Side-chain preferences of a minibinder against a putative restriction endonuclease domain

The starting design is a 72-residue minibinder that lies against its target through its first helix, its second strand and the loops flanking that strand. The target is a putative restriction endonuclease domain-containing protein from Actinomycetota. All structures here are predicted, and every binding outcome is inferred from them rather than measured.

Target sequence: MDGFGGSGSDYLEHERRQEEEGSSEMAVMAVESDQQWSYLLDTWRELDAPEGWRTEIEGGRIQLVPPPNMDHNVIAVLISRALTRRLPDDLGVFQTAGVQIARMEKLYIPDLLVAGMTGLPKEGPLDAAEALLAVEITSRSTARLDRTKKLWGYAHAPVPLYLLVDRFDEPGPTVTLYSEPSDGAYGQSVRVPFGKPVELPAPFDCVLETADFPLP

Starting binder sequence: SVEKFLGKAELREFLYDAVMAYAGYTKDEAIELLAEKYGQLTEANIRDFFDKHLQKTPDKDDPIITLTLPPR

Modelled complex:
């Protein structure tokens, strides 16, 4: 019955409507915004991105992100192994699965996604609120997005856990686990340098070792 | 303006080709390649499309290509 657990999208639309009472220009803009998302999403579904590239949506624009290098891929493999050992059979660790936060006009393809194995849309994307964990492993070009706009998007979805593997953090690479999203922000974060373990809460209930993560 | 010379399927193919060319070449080189493939388009048409709809991050190693869709 209350399938909208998050208040962000309803709050923003409600507040805008009340603040601009009776404006027909605002009604037209709202309709065009819904049509714009449908147009973006249809294009995302039909665009044949170059081989190895990923197609995401941010700021109402389609972003084509180049394929990652092997250091990035090794980290993804190590995390995927750790997650898979502990996961119940009804949860999966997905690569290349898209998630949308439609009210924010965002569509991301996290490096790893943990979500349920049933009821998945064949053509994607998944509603990001159905994910349990999103993992982003930075490249030089994506690091700022992963630290800022993706963090904000995942918190608003909400995705209960966001793991940011920041290969280009200062003064050196780090892993940050964001948890306990509330009102569009994660209430907790734990950041450790590469080499130190990260504890993953339920349903994983395991320690992610990072000593073998390649340095950039 | 490119969309007024191309049908829907051709526009999708053009978007793919434009991204591929821009990922691998400079803007000027990409425009020349597309003009050669799409004889119904001029370099001026294609440059206008690039100026309005395609951006490439300045990072030479891992450029992100950003596409602003033309109006419906």
């Amino acid at each position: 019955m209350d399938g909208f657990g998050g208040s962000g999208s309803d709050y923003l639309e409600h507040e805008r409507r009340q603040e601009e009472e009776g404006s027909s220009e605002m009604a037209v803009m709202a309709v065009e915004s819904d049509q714009q998302w449908s147009y973006l999403l249809d294009t995302w579904r039909e665009l044949d991105a170059p081989e190895g590239w990923r197609t995401e949506i941010e700021g109402g624009r389609i972003q084509l992100v180049p394929p990652p290098n092997m250091d990035h891929n090794v980290i993804a493999v190590l995390i995927s192994r750790a997650l898979t050992r502990r996961l119940p059979d009804d949860l999966g660790v997905f690569q290349t699965a898209g998630v949308q936060i439609a009210r924010m006009e965002k569509l991301y393809i996290p490096d790893l996604l943990v979500a349920g194995m049933t009821g998945l849309p064949k053509e994607g994307p998944l509603d990001a609120a159905e994910a349990l964990l999103a993992v982003e492993i930075t490249s030089r070009s994506t690091a700022r997005l992963d630290r800022t706009k993706k963090l904000w998007g995942y918190a608003h979805a909400p995705v209960p856990l966001y793991l940011l593997v920041d290969r280009f953090d200062e003064p050196g690479p780090t892993v940050t686990l964001y948890s306990e999203p509330s009102d569009g922000a994660y209430g907790q974060s734990v950041r450790v340098p590469f080499g130190k373990p990260v504890e993953l809460p339920a349903p994983f209930d395991c320690v992610l070792e990072t000593a073998d993560f390649p340095l950039p | 303006s490119v969309e007024k010379f191309l049908g829907k399927a051709e526009l999708r193919e053009f978007l793919y080709d434009a991204v591929m060319a821009y990922a691998g070449y400079t803007k000027d080189e990409a425009i020349e390649l597309l003009a050669e493939k799409y004889g119904q388009l001029t370099e001026a048409n294609i440059r206008d499309f690039f100026d309005k709809h395609l951006q490439k991050t300045p990072d030479k190693d891992d450029p992100i290509i950003t596409l602003t869709l033309p109006p419906r």

On the binder's first helix, R12, Y16, V19, M20 and A23 face a target surface formed by E46, D48, P50, W53 and L64. Binder I65 and L67 pair through their backbones with target strand residues L64 and I62. Ahead of this pairing, binder D62 meets target S141, and beyond it the binder's tail follows the target helix bearing Y39. Each mutant is made from and compared with the reference, the best design so far.

The L69H mutant gives a large predicted loss. In the binder's tail, leucine nestles among target Y39, L40, T43 and I62, whereas histidine holds no steady contact. This largely hydrophobic patch probably offers too little to repay burying a polar ring.

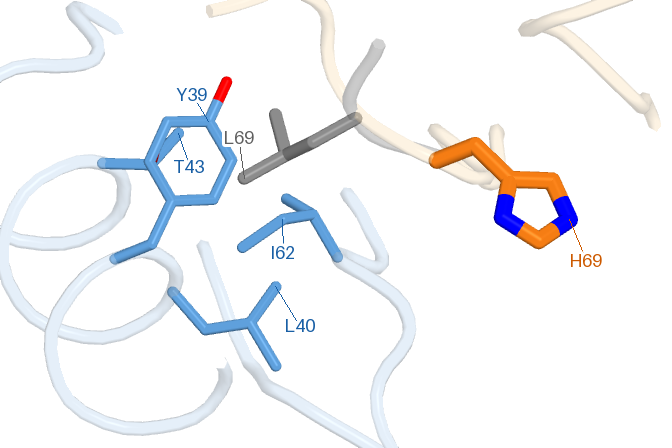
L69H beside target Y39, L40, T43 and I62, with the old side chain gray, the new one orange and target residues blue. In every panel, a dashed line is a polar contact in that particular model; the text counts only contacts that most of the models share.

R72Q brings a predicted gain and becomes the reference. The binder's terminal arginine lies against target Q35 and Y39 and hydrogen-bonds to the Q35 backbone, while glutamine keeps only the Y39 contact. Elsewhere, binder D62 gains hydrogen bonds to target S139 and S141. The benefit may come from that loop settling better, since the local contacts do not explain it.

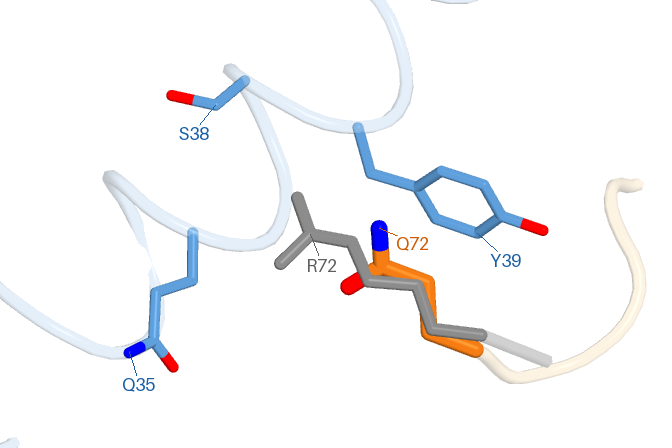
R72Q with target Q35, S38 and Y39.

With M20K there is a predicted gain, and the edit is carried forward. Methionine on the first helix touches only target P50. Lysine preserves that contact and adds a salt bridge to target D48. A side chain with a hydrocarbon stem and a polar tip plausibly suits a loop presenting both a proline and an acid.

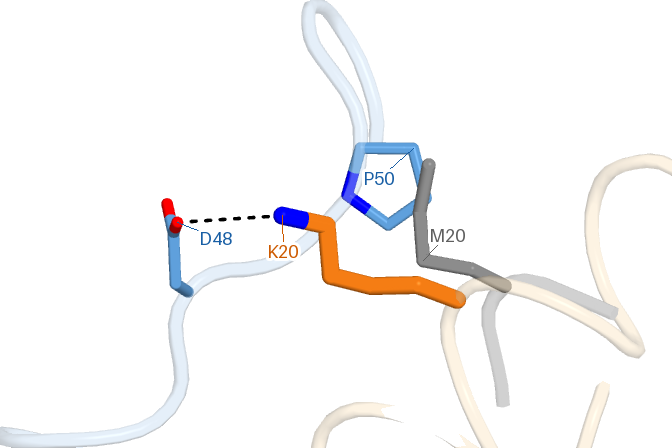
M20K with target D48 and P50.

D62H leaves predicted binding essentially unchanged, so the reference keeps aspartate. That binder loop residue hydrogen-bonds to target S139, S141 and the R140 backbone. Histidine still bonds to S141, rests against S139 and reaches the backbone of target P66, apparently trading one polar network for a comparable one.

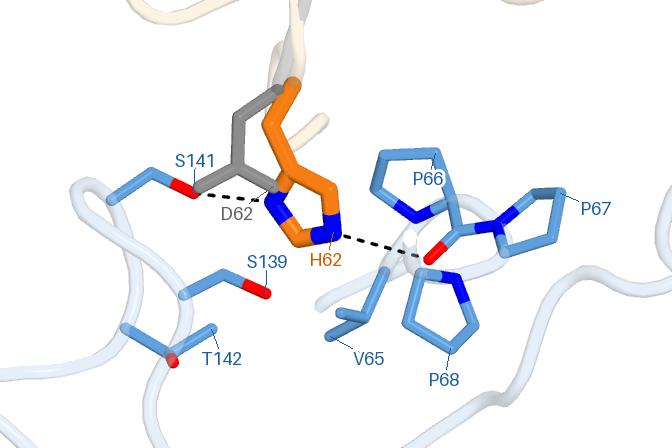
D62H with target residues including P66, S139, S141 and T142.

A large predicted loss follows L69Y. Tyrosine only grazes target Y39, giving up leucine's contacts with L40, T43 and I62, and binder P70 and Q72 also lose their hold on Y39. Together with the histidine result, this suggests a site shaped for an aliphatic side chain, where these polar rings fit poorly.

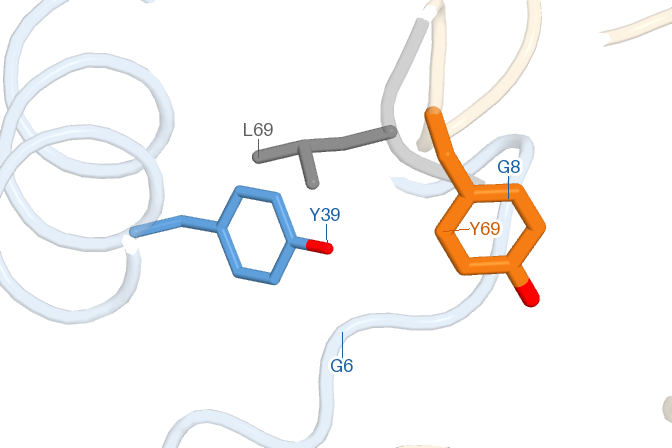
L69Y with target G6, G8 and Y39, the old binder overlaid on the new pose.

K20Y is neutral in the prediction, and lysine stays. Tyrosine gives up the salt bridge to target D48 and lies against A49 and P50. The charge pair therefore seems dispensable: lysine and tyrosine both combine contact at P50 with a polar end, which methionine lacks.

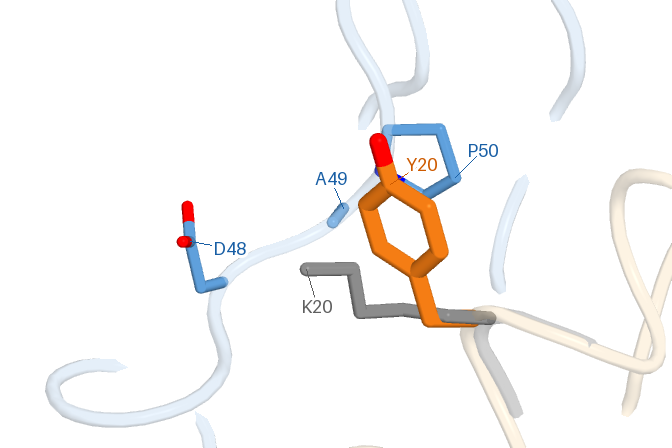
K20Y with target D48, A49 and P50.

For L67W the result is a predicted loss. Tryptophan maintains the binder strand's backbone bond and side-chain contact with target I62 and also reaches T43 and L47. Binder Y16, however, shifts from target E46 and L47 toward A49 and P50. The bulky ring may be competing with the binder's own helix for the same surface.

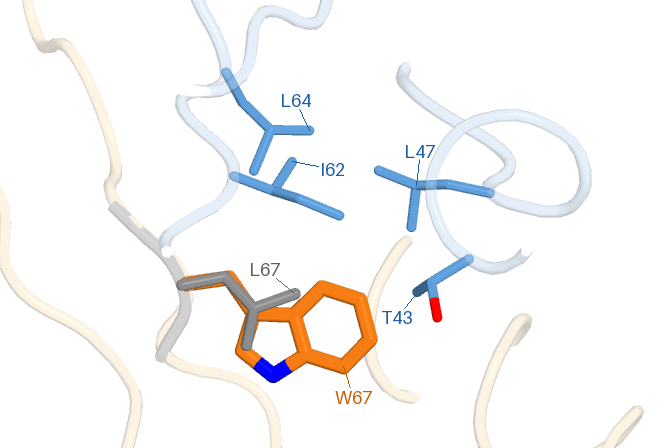
L67W with target T43, L47, I62 and L64.

N45E makes no appreciable predicted difference and is not retained. On the binder's third helix, neither residue has a lasting contact with the target. Binder Y16 loses its hydrogen bond to target E46 without evident cost.

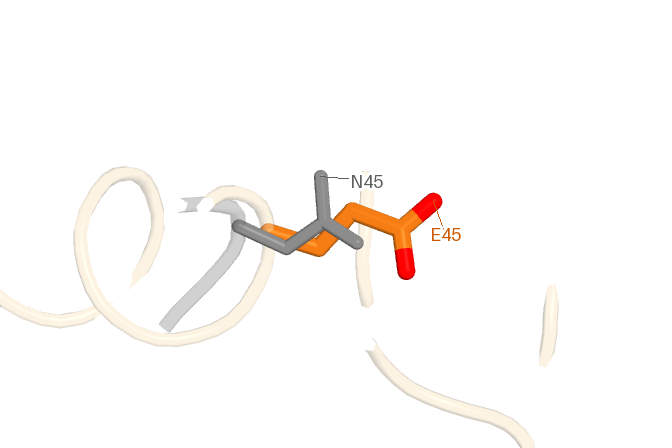
N45E, with no target residue near enough to draw.

The Y16K mutant shows a predicted loss. Lysine still lies along target E46 and L47 but lacks tyrosine's hydrogen bond to E46, and no salt bridge replaces it. Because that bond also disappears in the neutral N45E mutant, the likelier cause is the exchange of a rigid ring for a flexible chain with an unpaired charge.

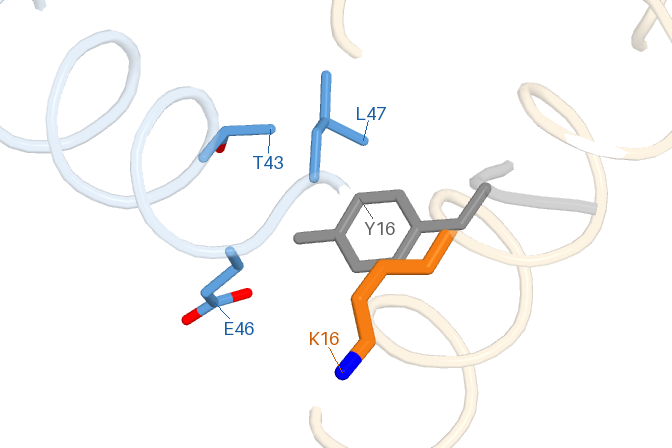
Y16K with target T43, E46 and L47.

L6F yields neither a predicted gain nor a loss, and the reference stands. This binder loop position stays clear of the target with either side chain, so the added aromatic surface finds no partner there.

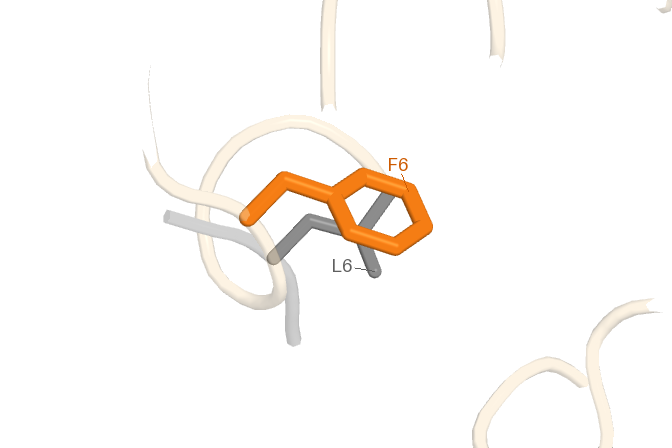
L6F, with no target residue within drawing range.

Predicted binding holds level with K8A, which is set aside. Although it belongs to the binder's first helix, neither lysine nor alanine engages the target, and the charge appears unimportant to the interface.

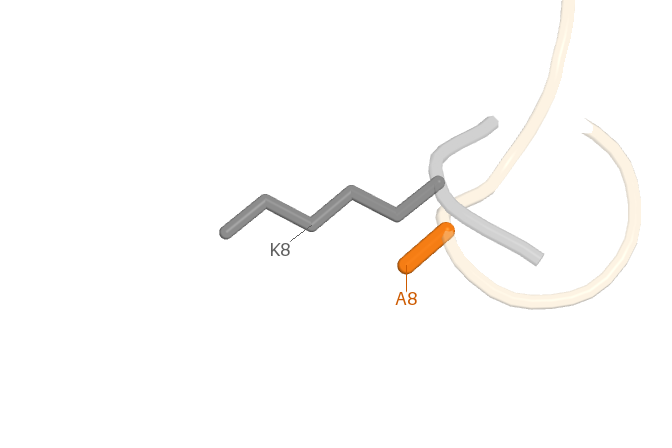
K8A, with no target residue close enough to show.

A23L produces a predicted loss. Alanine on the first helix sits against target W53, and leucine extends to P50 as well. Meanwhile binder K20 loses P50, and binder D62 loses its bonds to target S139 and the R140 backbone. Extra bulk at this close approach probably nudges the binder out of its seat.

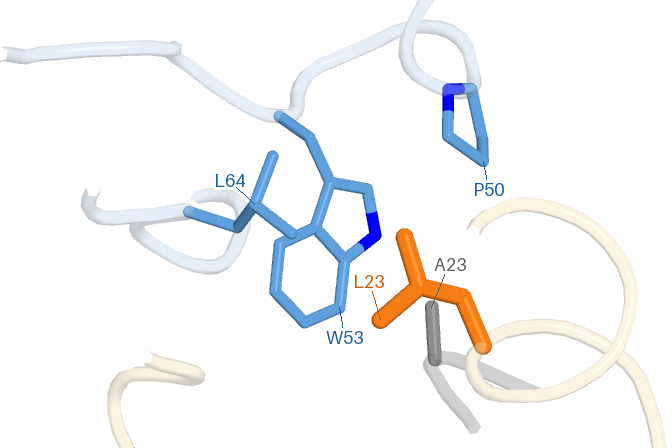
A23L with target P50, W53 and L64.

E13K has no clear predicted effect and is not kept. Neither glutamate nor lysine at this first-helix position contacts the target consistently, which may be why the charge reversal is tolerated.

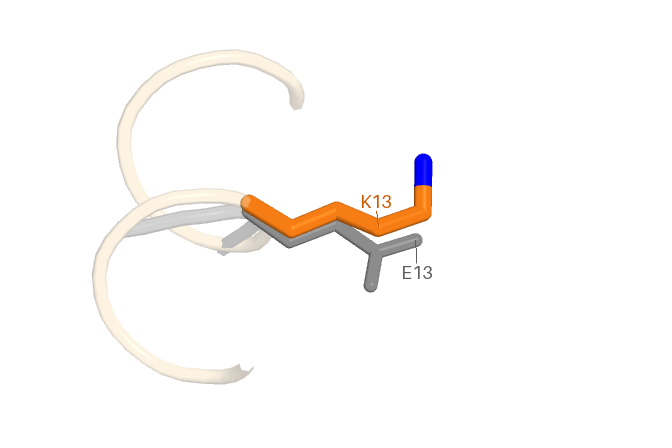
E13K, with no target residue nearby to draw.

R12P incurs a large predicted loss. Arginine forms a salt bridge with target E46 and a hydrogen bond to T43, whereas proline merely brushes E46. Binder Y16 also lets go of target E46 and L47. Proline both removes the charge and is likely to distort the first helix, and this mutant cannot separate the two effects.

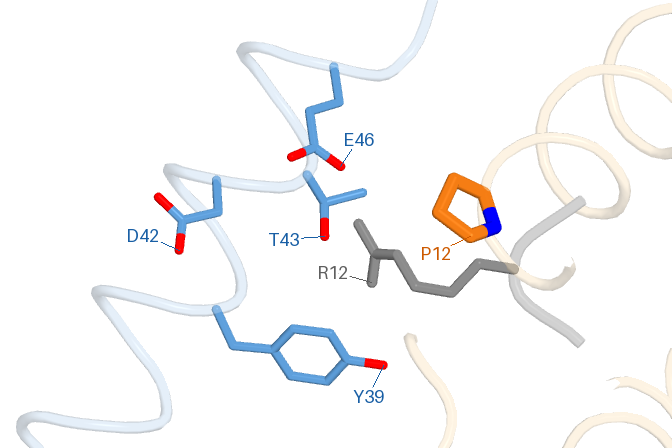
R12P with target Y39, D42, T43 and E46.

From Y16S comes a predicted gain, making this mutant the reference. Tyrosine's contacts with target E46 and L47 give way to a close contact with D48 and a hydrogen bond to its backbone. Binder K20 now touches target A49, and binder A23 reaches target P50. The small hydroxyl side chain seems to let the helix settle more snugly against the target loop.

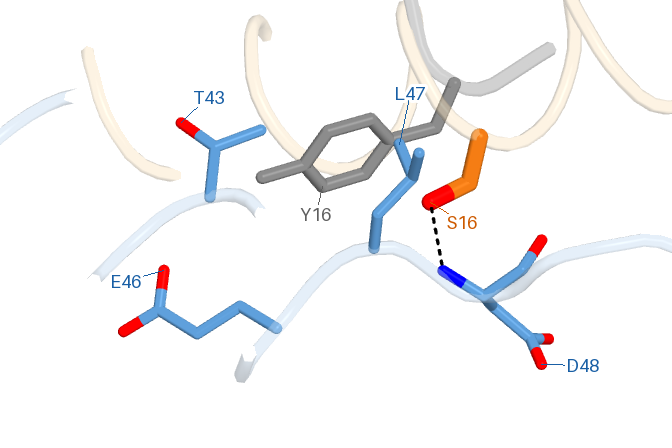
Y16S with target T43, E46, L47 and D48.

The prediction is about the same for L11F, so leucine remains. Leucine here on the first helix makes no stable target contact, and phenylalanine only skims target Y39, presumably too lightly to matter.

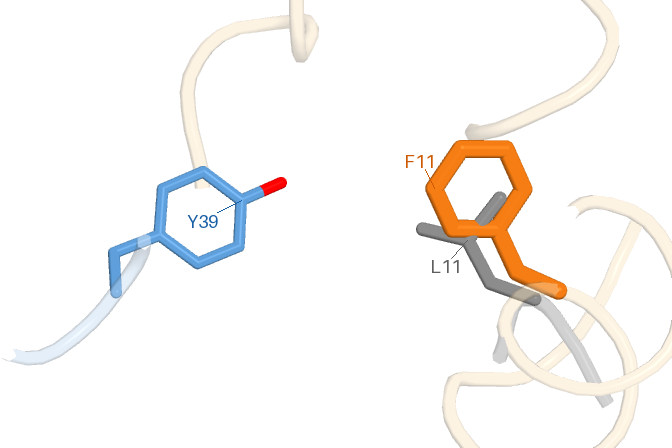
L11F with target Y39.

S16R results in a predicted loss. Arginine lies against target L47 and D48 but forfeits serine's bond to the D48 backbone, and binder K20 loses target A49. As with lysine at this position, no salt bridge forms despite the nearby acids, suggesting that fit matters more here than complementary charge.

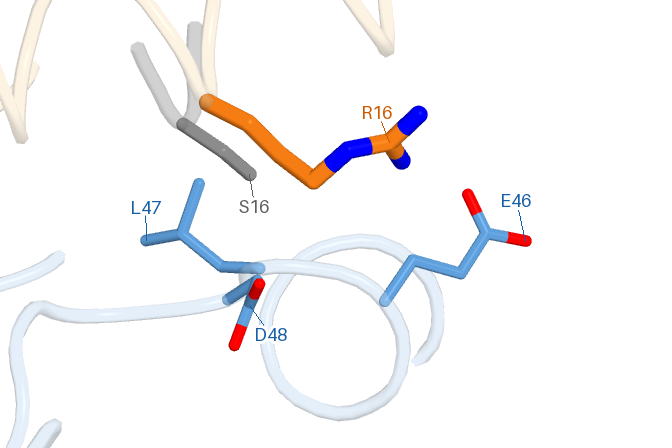
S16R with target E46, L47 and D48.

The best design of the series carries R72Q, M20K and Y16S. It shows a large predicted gain over the start, and its interface is modelled with confidence.

Final binder sequence: SVEKFLGKAELREFLSDAVKAYAGYTKDEAIELLAEKYGQLTEANIRDFFDKHLQKTPDKDDPIITLTLPPQ

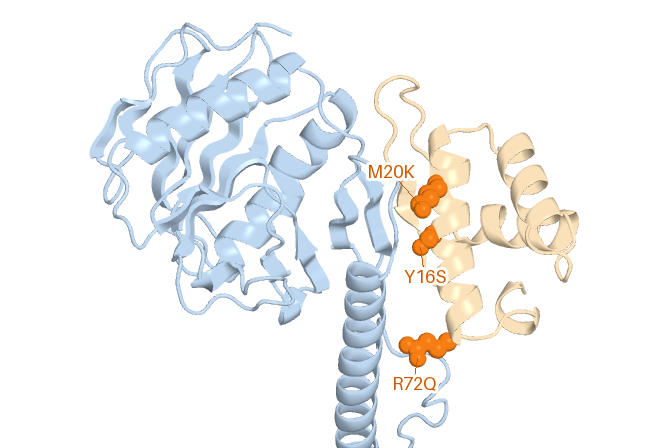
The whole final complex, with the target pale blue, the binder pale orange and the side chains changed by Y16S, M20K and R72Q as orange spheres.

For this target, the predictions favor a binder anchored by leucine at position 69, set among target Y39, L40, T43 and I62, and by a helical arginine at position 12, paired with target E46. The backbone pairing of binder I65 and L67 with the target strand persists in the best design, with leucine preferred to tryptophan at 67. Facing the target loop from D48 to W53, the binder does best with a small hydrogen-bonding serine at 16, a polar-tipped lysine or tyrosine at 20 and a compact alanine at 23. Binder position 62 accepts aspartate or histidine as a partner for target S141, and glutamine is favored over arginine at 72.

The changes to avoid, by these predictions, are above all polar rings at binder position 69 and proline at 12, followed by long cationic side chains at 16 and added bulk at 23 or 67. The edits at 6, 8, 11, 13 and 45, which have little or no contact with the target, leave predicted binding about where it is.